Scientist: The target is a DUF3168 domain-containing protein from Actinomycetaceae: MAGRFPDALDAIEHILAGLVATVRWMPAQLDVLPVAHIRRRSGQSPTVTWQRTVRVQVDVYGQDRDATELVAEQVRDRLENHGGPHITPAGVIDRITVDLEPADTPFIADDLSLITLTVSAVCRATH

The starting nanobody, numbered sequentially along its chain, is: QVQLQESGGGLVQPGGSLRLSCAASGTDDGIDYAGWYRQAPGKERELVASILYDIRIKYAESVEGRFTISRDNVKNTLYLQMNSLKPEDTAMYYCRDFYRKSWGQGTQVTVSS

Predicted structure:
């Protein structure tokens, strides 16, 4: 067996630790803000023996739009940092690229701001 | 690429009801942040209803209490239940997936006696 791939979401939680709280499931209430909801998205590249690319959507929620945009930019920068692999307890992510930039979306609620981005995480197999 | 297809429009009398459907196709995981817009002749598209997961639903003031937005992620479909329809609701109705910024081609709703 060519090895196991890291859980990309677990690795991204480690990468974002200390920057913003992350959740994998949207809670019924957003009691603590800002928070980043992370999830896999369709459209992953085919898995080969040593490499898998996983698309991950990151939704950053906050009360204040400007503060939420700042956090989203910090998340973007932390994930797409200057090169070299992300080495985490959950495994190695060789590269993260931003697929969809943060974009303005219709305002959905007066008390909640949402900035979203999509990244591709190139995961390395381990033995 | 996500493709959206609206259906369920038609001609109804004032006070009638219609249910619009927006089926998403492609390799998508669901419709979790999406909405319905409408555009009457000579007007700009306006947001009618939007939904974010199970945590936020918003309606335009003109339709609140009469329209209900919902989604079914097993069928990958967004719905708009329209009750107590008025002539002012006459428009082309479009669905939009806000994550992918996709639009459907629209379905016509005409409310006239």
């Amino acid at each position: 067996m060519a090895g196991r791939f890291p859980d990309a979401l677990d690795a991204i939680e480690h990468i974002l630790a200390g920057l913003v709280a992350t959740v994998r499931w949207m809670p019924a209430q957003l009691d603590v803000l800002p928070v980043a909801h992370i999830r896999r998205r369709s459209g992953q590249s085919p898995t080969v023996t040593w490499q898998r690319t996983v698309r991950v959507q990151v939704d950053v929620y906050g009360q204040d739009r400007d503060a939420t945009e700042l956090v989203a930019e910090q998340v973007r920068d932390r994930l797409e940092n200057h090169g070299g692999p992300h080495i985490t307890p959950a495994g190695v992510i060789d590269r993260i690229t931003v697929d969809l930039e943060p974009a303005d979306t219709p305002f959905i609620a007066d008390d909640l701001s949402l900035i979203t981005l999509t990244v591709s995480a190139v995961c390395r197999a381990t033995h | 690429q996500v493709q959206l297809q609206e259906s369920g429009g038609g001609l109804v009398q004032p006070g009638g009801s219609l249910r619009l459907s927006c089926a998403a196709s492609g390799t998508d995981d669901g419709i979790d942040y999406a909405g319905w817009y409408r555009q009457a002749p000579g007007k700009e598209r306006e947001l009618v209803a939007s939904i974010l997961y199970d945590i936020r639903i918003k309606y335009a003031e003109s339709v609140e209490g009469r329209f209900t937005i919902s989604r079914d992620n097993v069928k990958n479909t967004l719905y708009l239940q329209m009750n107590s329809l008025k002539p002012e609701d006459t428009a082309m109705y479009y669905c939009r997936d806000f994550y992918r910024k996709s639009w459907g081609q629209g379905t016509q709703v005409t409310v006239s006696s």

Colleague: All the structures and binding outcomes here come from computational prediction, not measurement.

Scientist: The first trial is I55W+R96G+R100I. In the binder, Ile55 of CDR2 rests on target Leu30. In CDR3, Arg96 has no steady contact and Arg100 sits near the target's similarly charged Arg41. What happens?

Colleague: The modelled interaction gets much weaker, and no reliable pose emerges. Tryptophan may be too bulky beside Leu30, but any of the three mutations could be responsible.

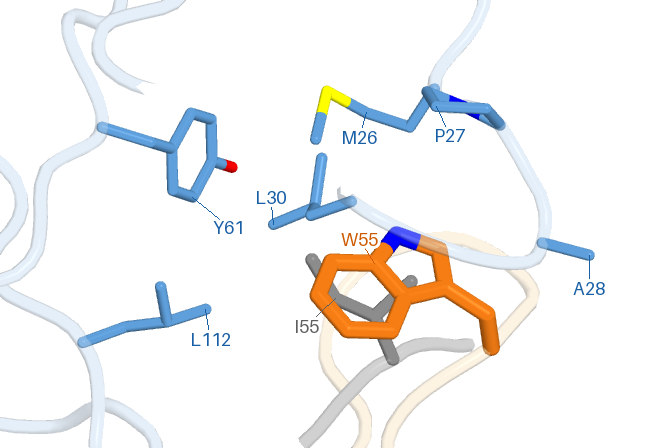
I55W near target Met26 and Leu30, with the old side chain gray, the new one orange and target residues blue. These views use one predicted model apiece and draw its polar contacts as dashes; a bond that most other predictions lack is treated as absent in the text.

Scientist: What about K58N? The binder's Lys58, in CDR2, lies against target Ile108.

Colleague: It is predicted to bind worse, with an uncertain pose. Asparagine is shorter, so it may lose packing that this parent relies on.

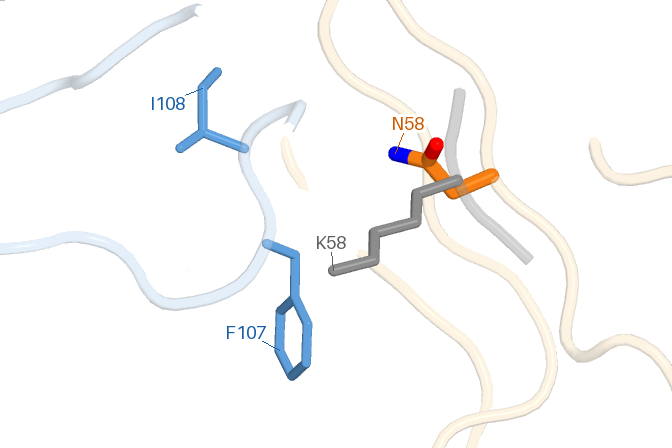
K58N beside target Phe107 and Ile108.

Scientist: Next is D32N+Y33W+R100D. In CDR1, Asp32 forms a salt bridge with target Arg39, while Tyr33 touches target Thr105 and Leu114 and hydrogen-bonds to Thr105 and the Pro106 backbone. Binder Arg100 is still near target Arg41.

Colleague: This is predicted to improve binding and becomes the parent. Trp33 packs against target Thr105, Pro106, Ile108 and Leu114, while Asn32 and Asp100 have no steady partners. Binder Asp29 takes over the bridge to Arg39 and loses its hydrogen bonds to target Ser42. A broader ring on a largely nonpolar patch could help, as could removing charge repulsion, but their effects cannot be separated.

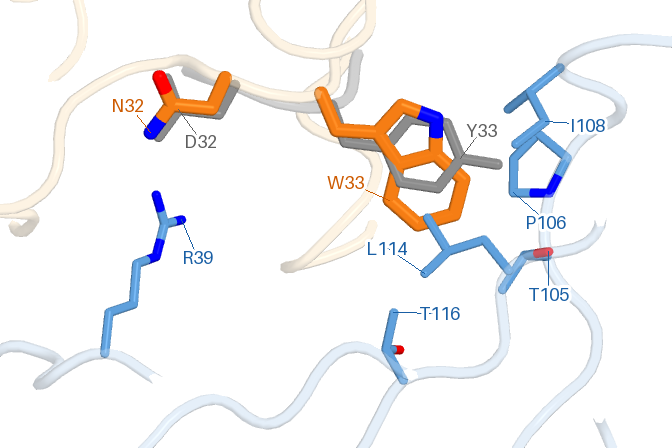
Y33W and D32N with target Arg39, Thr105, Pro106, Ile108 and Leu114.

Scientist: How does L52I fare? Leu52, in CDR2, contacts target Ile108 and Leu114.

Colleague: The design is far less likely to bind, by the model, which cannot place it confidently. Isoleucine is equally hydrophobic but branches nearer the backbone, so shape probably matters here.

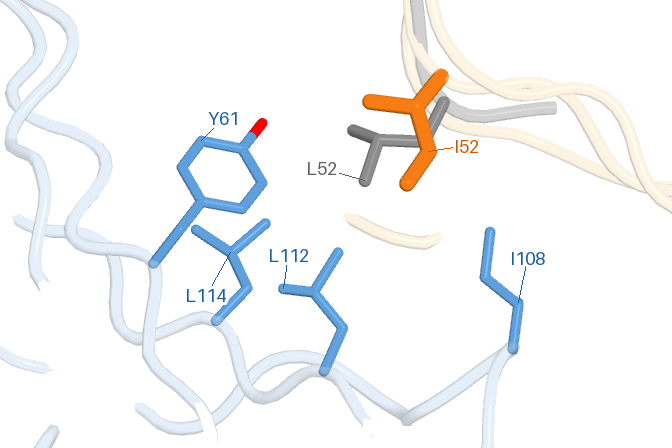
L52I among target Tyr61, Ile108, Leu112 and Leu114.

Scientist: Consider R56L+K58N+K101L. Arg56, in CDR2, lies along target Ala109 and Leu112 and forms a salt bridge with Asp111. Lys58 now only grazes target Phe107, and Lys101, in CDR3, has no steady contact.

Colleague: The combination is predicted to be strongly deleterious and gives no dependable pose. Leucine cannot pair with Asp111, which makes R56L a suspect, though this trial does not isolate it.

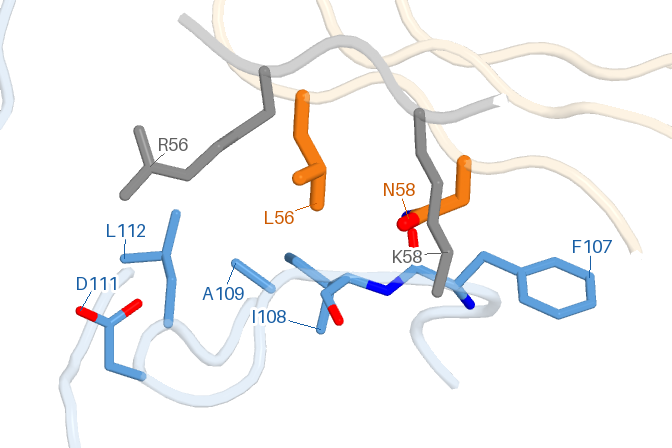
R56L and K58N beside target Phe107, Ala109, Asp111 and Leu112.

Scientist: And just R56L+K58N, changing the same Asp111 partner and the lysine that brushes target Phe107?

Colleague: Again the modelled interaction gets much weaker, with no settled pose. The two CDR2 mutations are therefore enough for a large predicted loss without K101L.

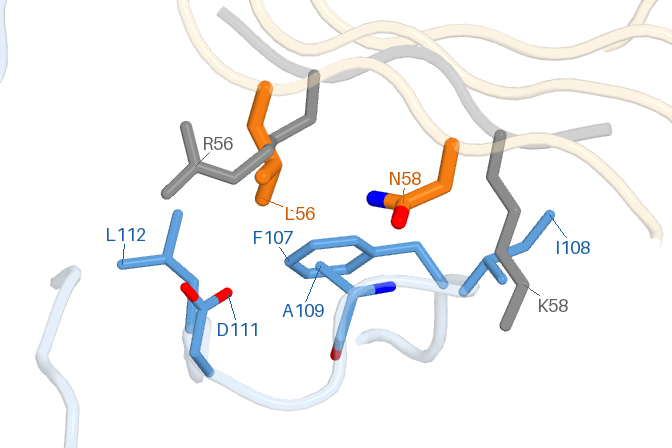
R56L and K58N near target Ile108, Ala109 and Asp111.

Scientist: What does I55L do? In this parent, Ile55 touches target Ala28 and Leu30.

Colleague: It is predicted to impair binding severely, and the pose is unreliable. The mutation preserves size and hydrophobicity, so isoleucine's branching may be what suits this spot or supports the binder's loop.

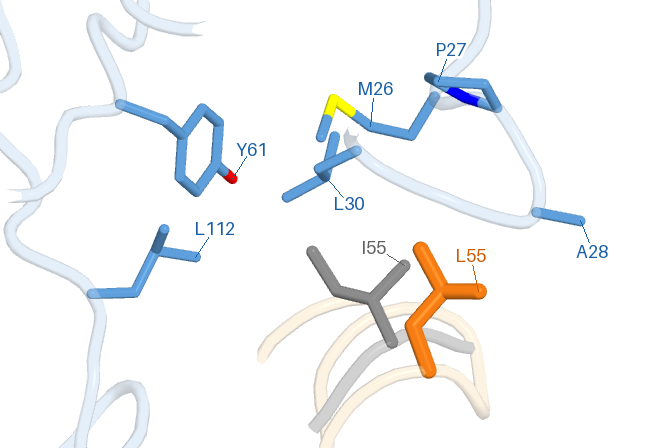
I55L near target Met26, Ala28 and Leu30.

Scientist: Then comes D29E+L52P+Y99H. Asp29 bridges target Arg39 and Arg41, and Leu52 contacts target Ile108 and Leu114. Tyr99, in CDR3, packs against target Gln57 and Asp59 and hydrogen-bonds to the latter.

Colleague: This is predicted to bind far worse, with no trustworthy pose. Glutamate lengthens the acid, proline constrains the backbone and histidine shortens the aromatic's reach. Any of these could disturb the fit.

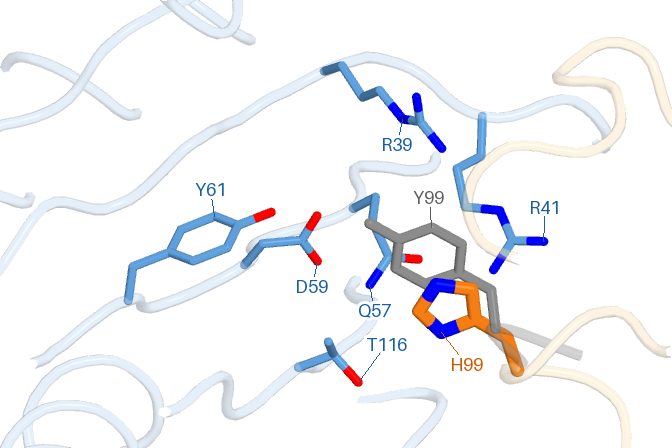
Y99H near target Gln57 and Asp59, with the variant laid onto the parent's pose.

Scientist: What about I55L+K58N? Ile55 sits on target Ala28 and Leu30, and Lys58 skims target Phe107.

Colleague: Binding is much less likely, by the model, and the placement is uncertain. That resembles I55L alone, so Asn58 offers no apparent rescue.

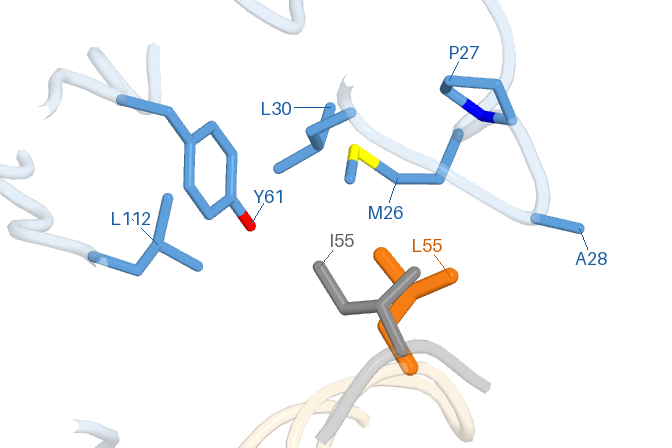
I55L near target Ala28 and Leu30, with the variant superimposed on the parent's pose.

Scientist: Suppose the mutation is Y99S, at the tyrosine that meets target Gln57 and Asp59.

Colleague: The modelled interaction gets far weaker, leaving no convincing pose. Serine keeps a hydroxyl, but probably cannot reach Asp59 or replace the ring's packing.

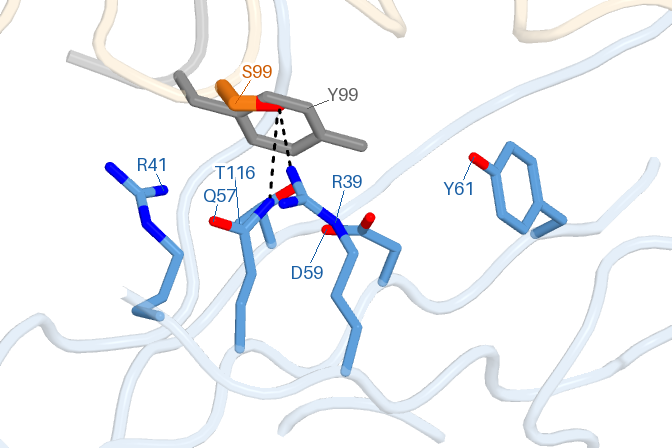
Y99S facing target Gln57, Asp59 and Thr116.

Scientist: Next is W33Y+R56F+K58H. Trp33 covers target Thr105, Pro106, Ile108 and Leu114. Arg56 meets target Ala109, Leu112 and Asp111, and Lys58 lightly touches Phe107.

Colleague: It is predicted to be highly deleterious, with no clear pose. Tyrosine was tolerated at binder position 33 in the starting design, so I suspect the lost bridge to Asp111, but all three mutations may contribute.

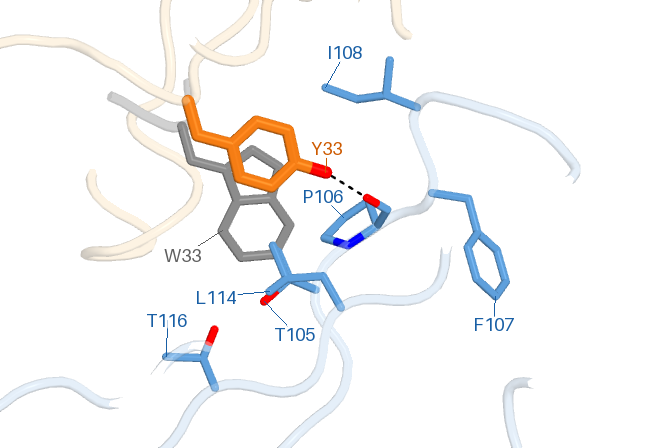
W33Y beside target Thr105, Pro106, Ile108 and Leu114.

Scientist: And I55L+K101L? Ile55 contacts target Ala28 and Leu30, while Lys101 has no regular partner.

Colleague: The pair is predicted to bind much worse, and its pose is doubtful. I55L does that alone, so we learn little about Leu101.

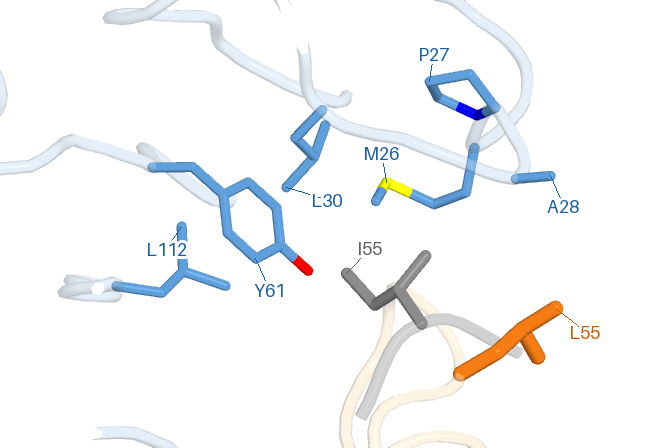
I55L near target Ala28 and Leu30, with the variant overlaid on the parent's pose.

Scientist: How about Y99D, replacing the ring that lies on target Gln57 and hydrogen-bonds to Asp59?

Colleague: It is predicted to impair binding. Asp99 forms a salt bridge with target Arg39 and a hydrogen bond with Gln57, but sits near the negative Asp59. Elsewhere, binder Asp28 pairs with target Arg41, Ile55 reaches target Met26, and Leu52 loses target Leu114. Repulsion and lost packing probably outweigh the gains. The new polar contacts may explain why aspartate costs less than serine.

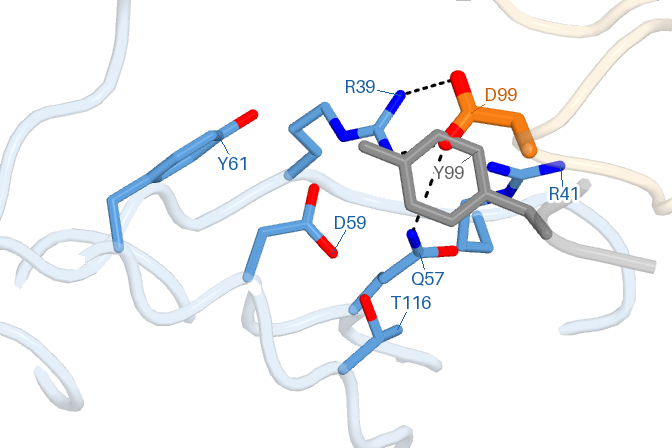
Y99D among target Arg39, Gln57 and Asp59.

Scientist: What happens with Y53D? Tyr53, in CDR2, rests against target Met26 and His37 and hydrogen-bonds to Arg39.

Colleague: The model makes binding far less likely and finds no firm pose. An acid might seem to suit Arg39, but aspartate is short and presumably cannot replace the ring against Met26 and His37.

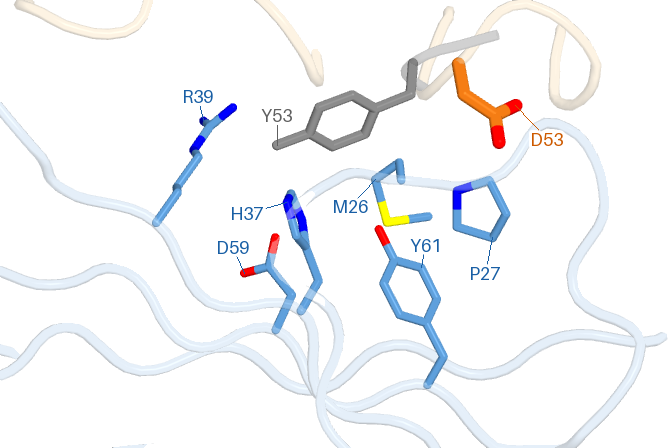
Y53D near target Met26, His37 and Arg39, with the variant laid onto the parent's pose.

Scientist: Now I31F+K101L. Neither Ile31, in CDR1, nor Lys101 makes steady contact with the target.

Colleague: The modelled interaction gets stronger, and both mutations carry forward. Binder Leu101 packs against target Leu100 and Pro102, while Phe31 has no steady contact. Binder Thr27 hydrogen-bonds to target Ser42, and Asp29 gives up its bridge to Arg39 while gaining packing on Arg41 and a hydrogen bond to the Ser42 backbone. The added hydrophobic contact is a plausible cause, but Phe31 could also be reshaping CDR1.

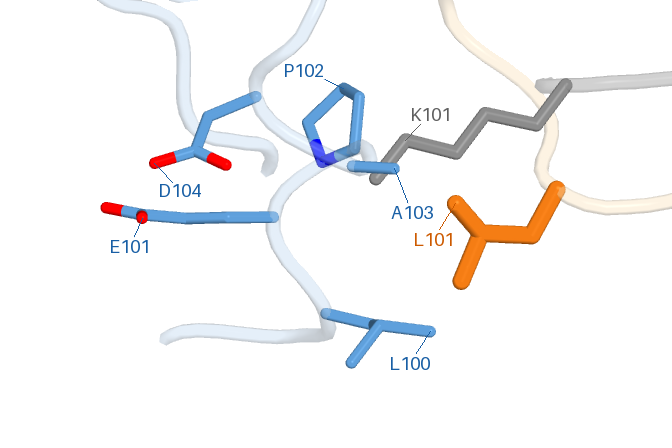
K101L beside target Leu100 and Pro102.

Scientist: What does K58N do in this parent, where Lys58 packs against target Phe107?

Colleague: Here it is predicted to be beneficial, and it joins the parent. Asn58 hydrogen-bonds to the backbone of target Ile108, and binder Ile55 gains target Met26. The contacts that Thr27 and Asp29 just gained disappear. A short amide suits an exposed backbone group, but this same mutation was predicted to impair binding in the starting design, so its value seems to depend on the rest of the binder.

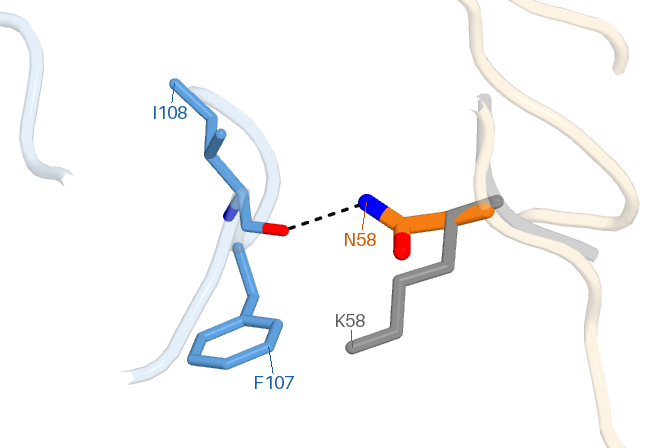
K58N next to target Phe107 and Ile108.

Scientist: And R56L by itself? Arg56 now lies along target Ile108, Ala109 and Leu112, still bridging to Asp111.

Colleague: It is predicted to bind far worse, with no credible pose. Arginine probably does two jobs, packing with its long stem and pairing charges with its tip. Leucine offers only packing, which also fits the earlier losses when Arg56 was replaced.

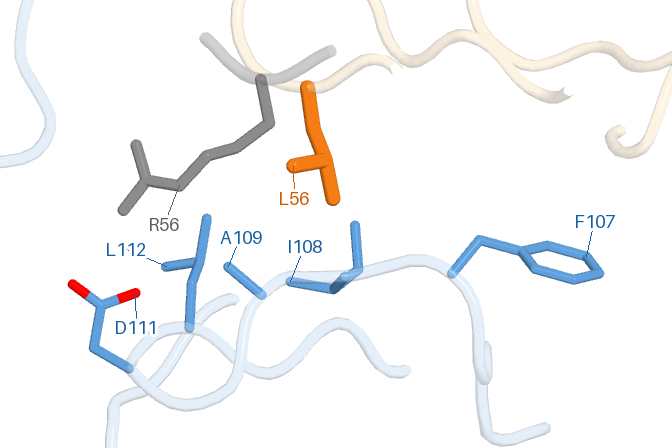
R56L beside target Ile108, Ala109, Asp111 and Leu112.

Scientist: Which design is best overall?

Colleague: The one carrying I31F+D32N+Y33W+K58N+R100D+K101L. It is predicted to bind far better than the start, with a confidently modelled interface: QVQLQESGGGLVQPGGSLRLSCAASGTDDGFNWAGWYRQAPGKERELVASILYDIRINYAESVEGRFTISRDNVKNTLYLQMNSLKPEDTAMYYCRDFYDLSWGQGTQVTVSS

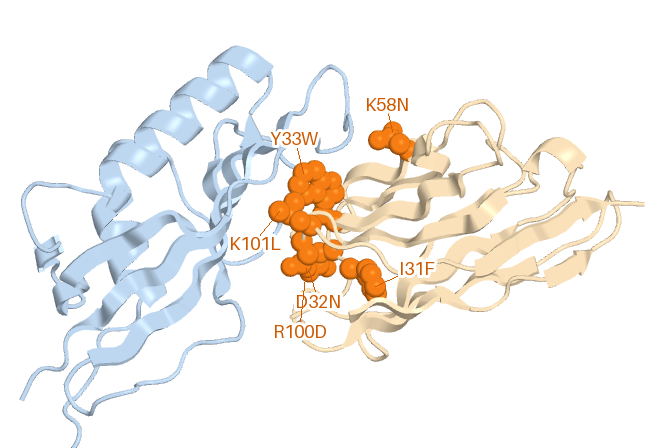
The final complex, with the target pale blue, the binder pale orange and side chains that differ from the start as orange spheres.

Scientist: So what does this target want from a binder?

Colleague: The predictions favor close-fitting hydrophobic side chains around the target's loop from Thr105 to Leu112. Binder Trp33 covers Thr105, Pro106, Ile108 and neighboring Leu114, Leu52 meets Ile108, and Phe98 meets Pro106, although position 98 was never varied. Arg56 supplies both packing and a charge for target Asp111, and Asn58 can bond to the loop's backbone in the right background.

On the target's strands, they favor tyrosines that both pack and hydrogen-bond: Tyr53 at His37 and Arg39, and Tyr99 at Gln57, Asp59 and Thr116. Binder Ile55 fits against target Met26 and Leu30, and Leu101 against target Leu100 and Pro102. Acids complement the target's arginines, with Asp29 pairing with Arg39 and Asp100 with Arg41 in the final model, though no trial isolates the benefit of Leu101, Trp33 or either acid.

The predictions argue against removing the charge at binder position 56, shrinking either of those tyrosines, placing an acid next to target Asp59, or treating leucine and isoleucine as interchangeable at binder positions 52 and 55.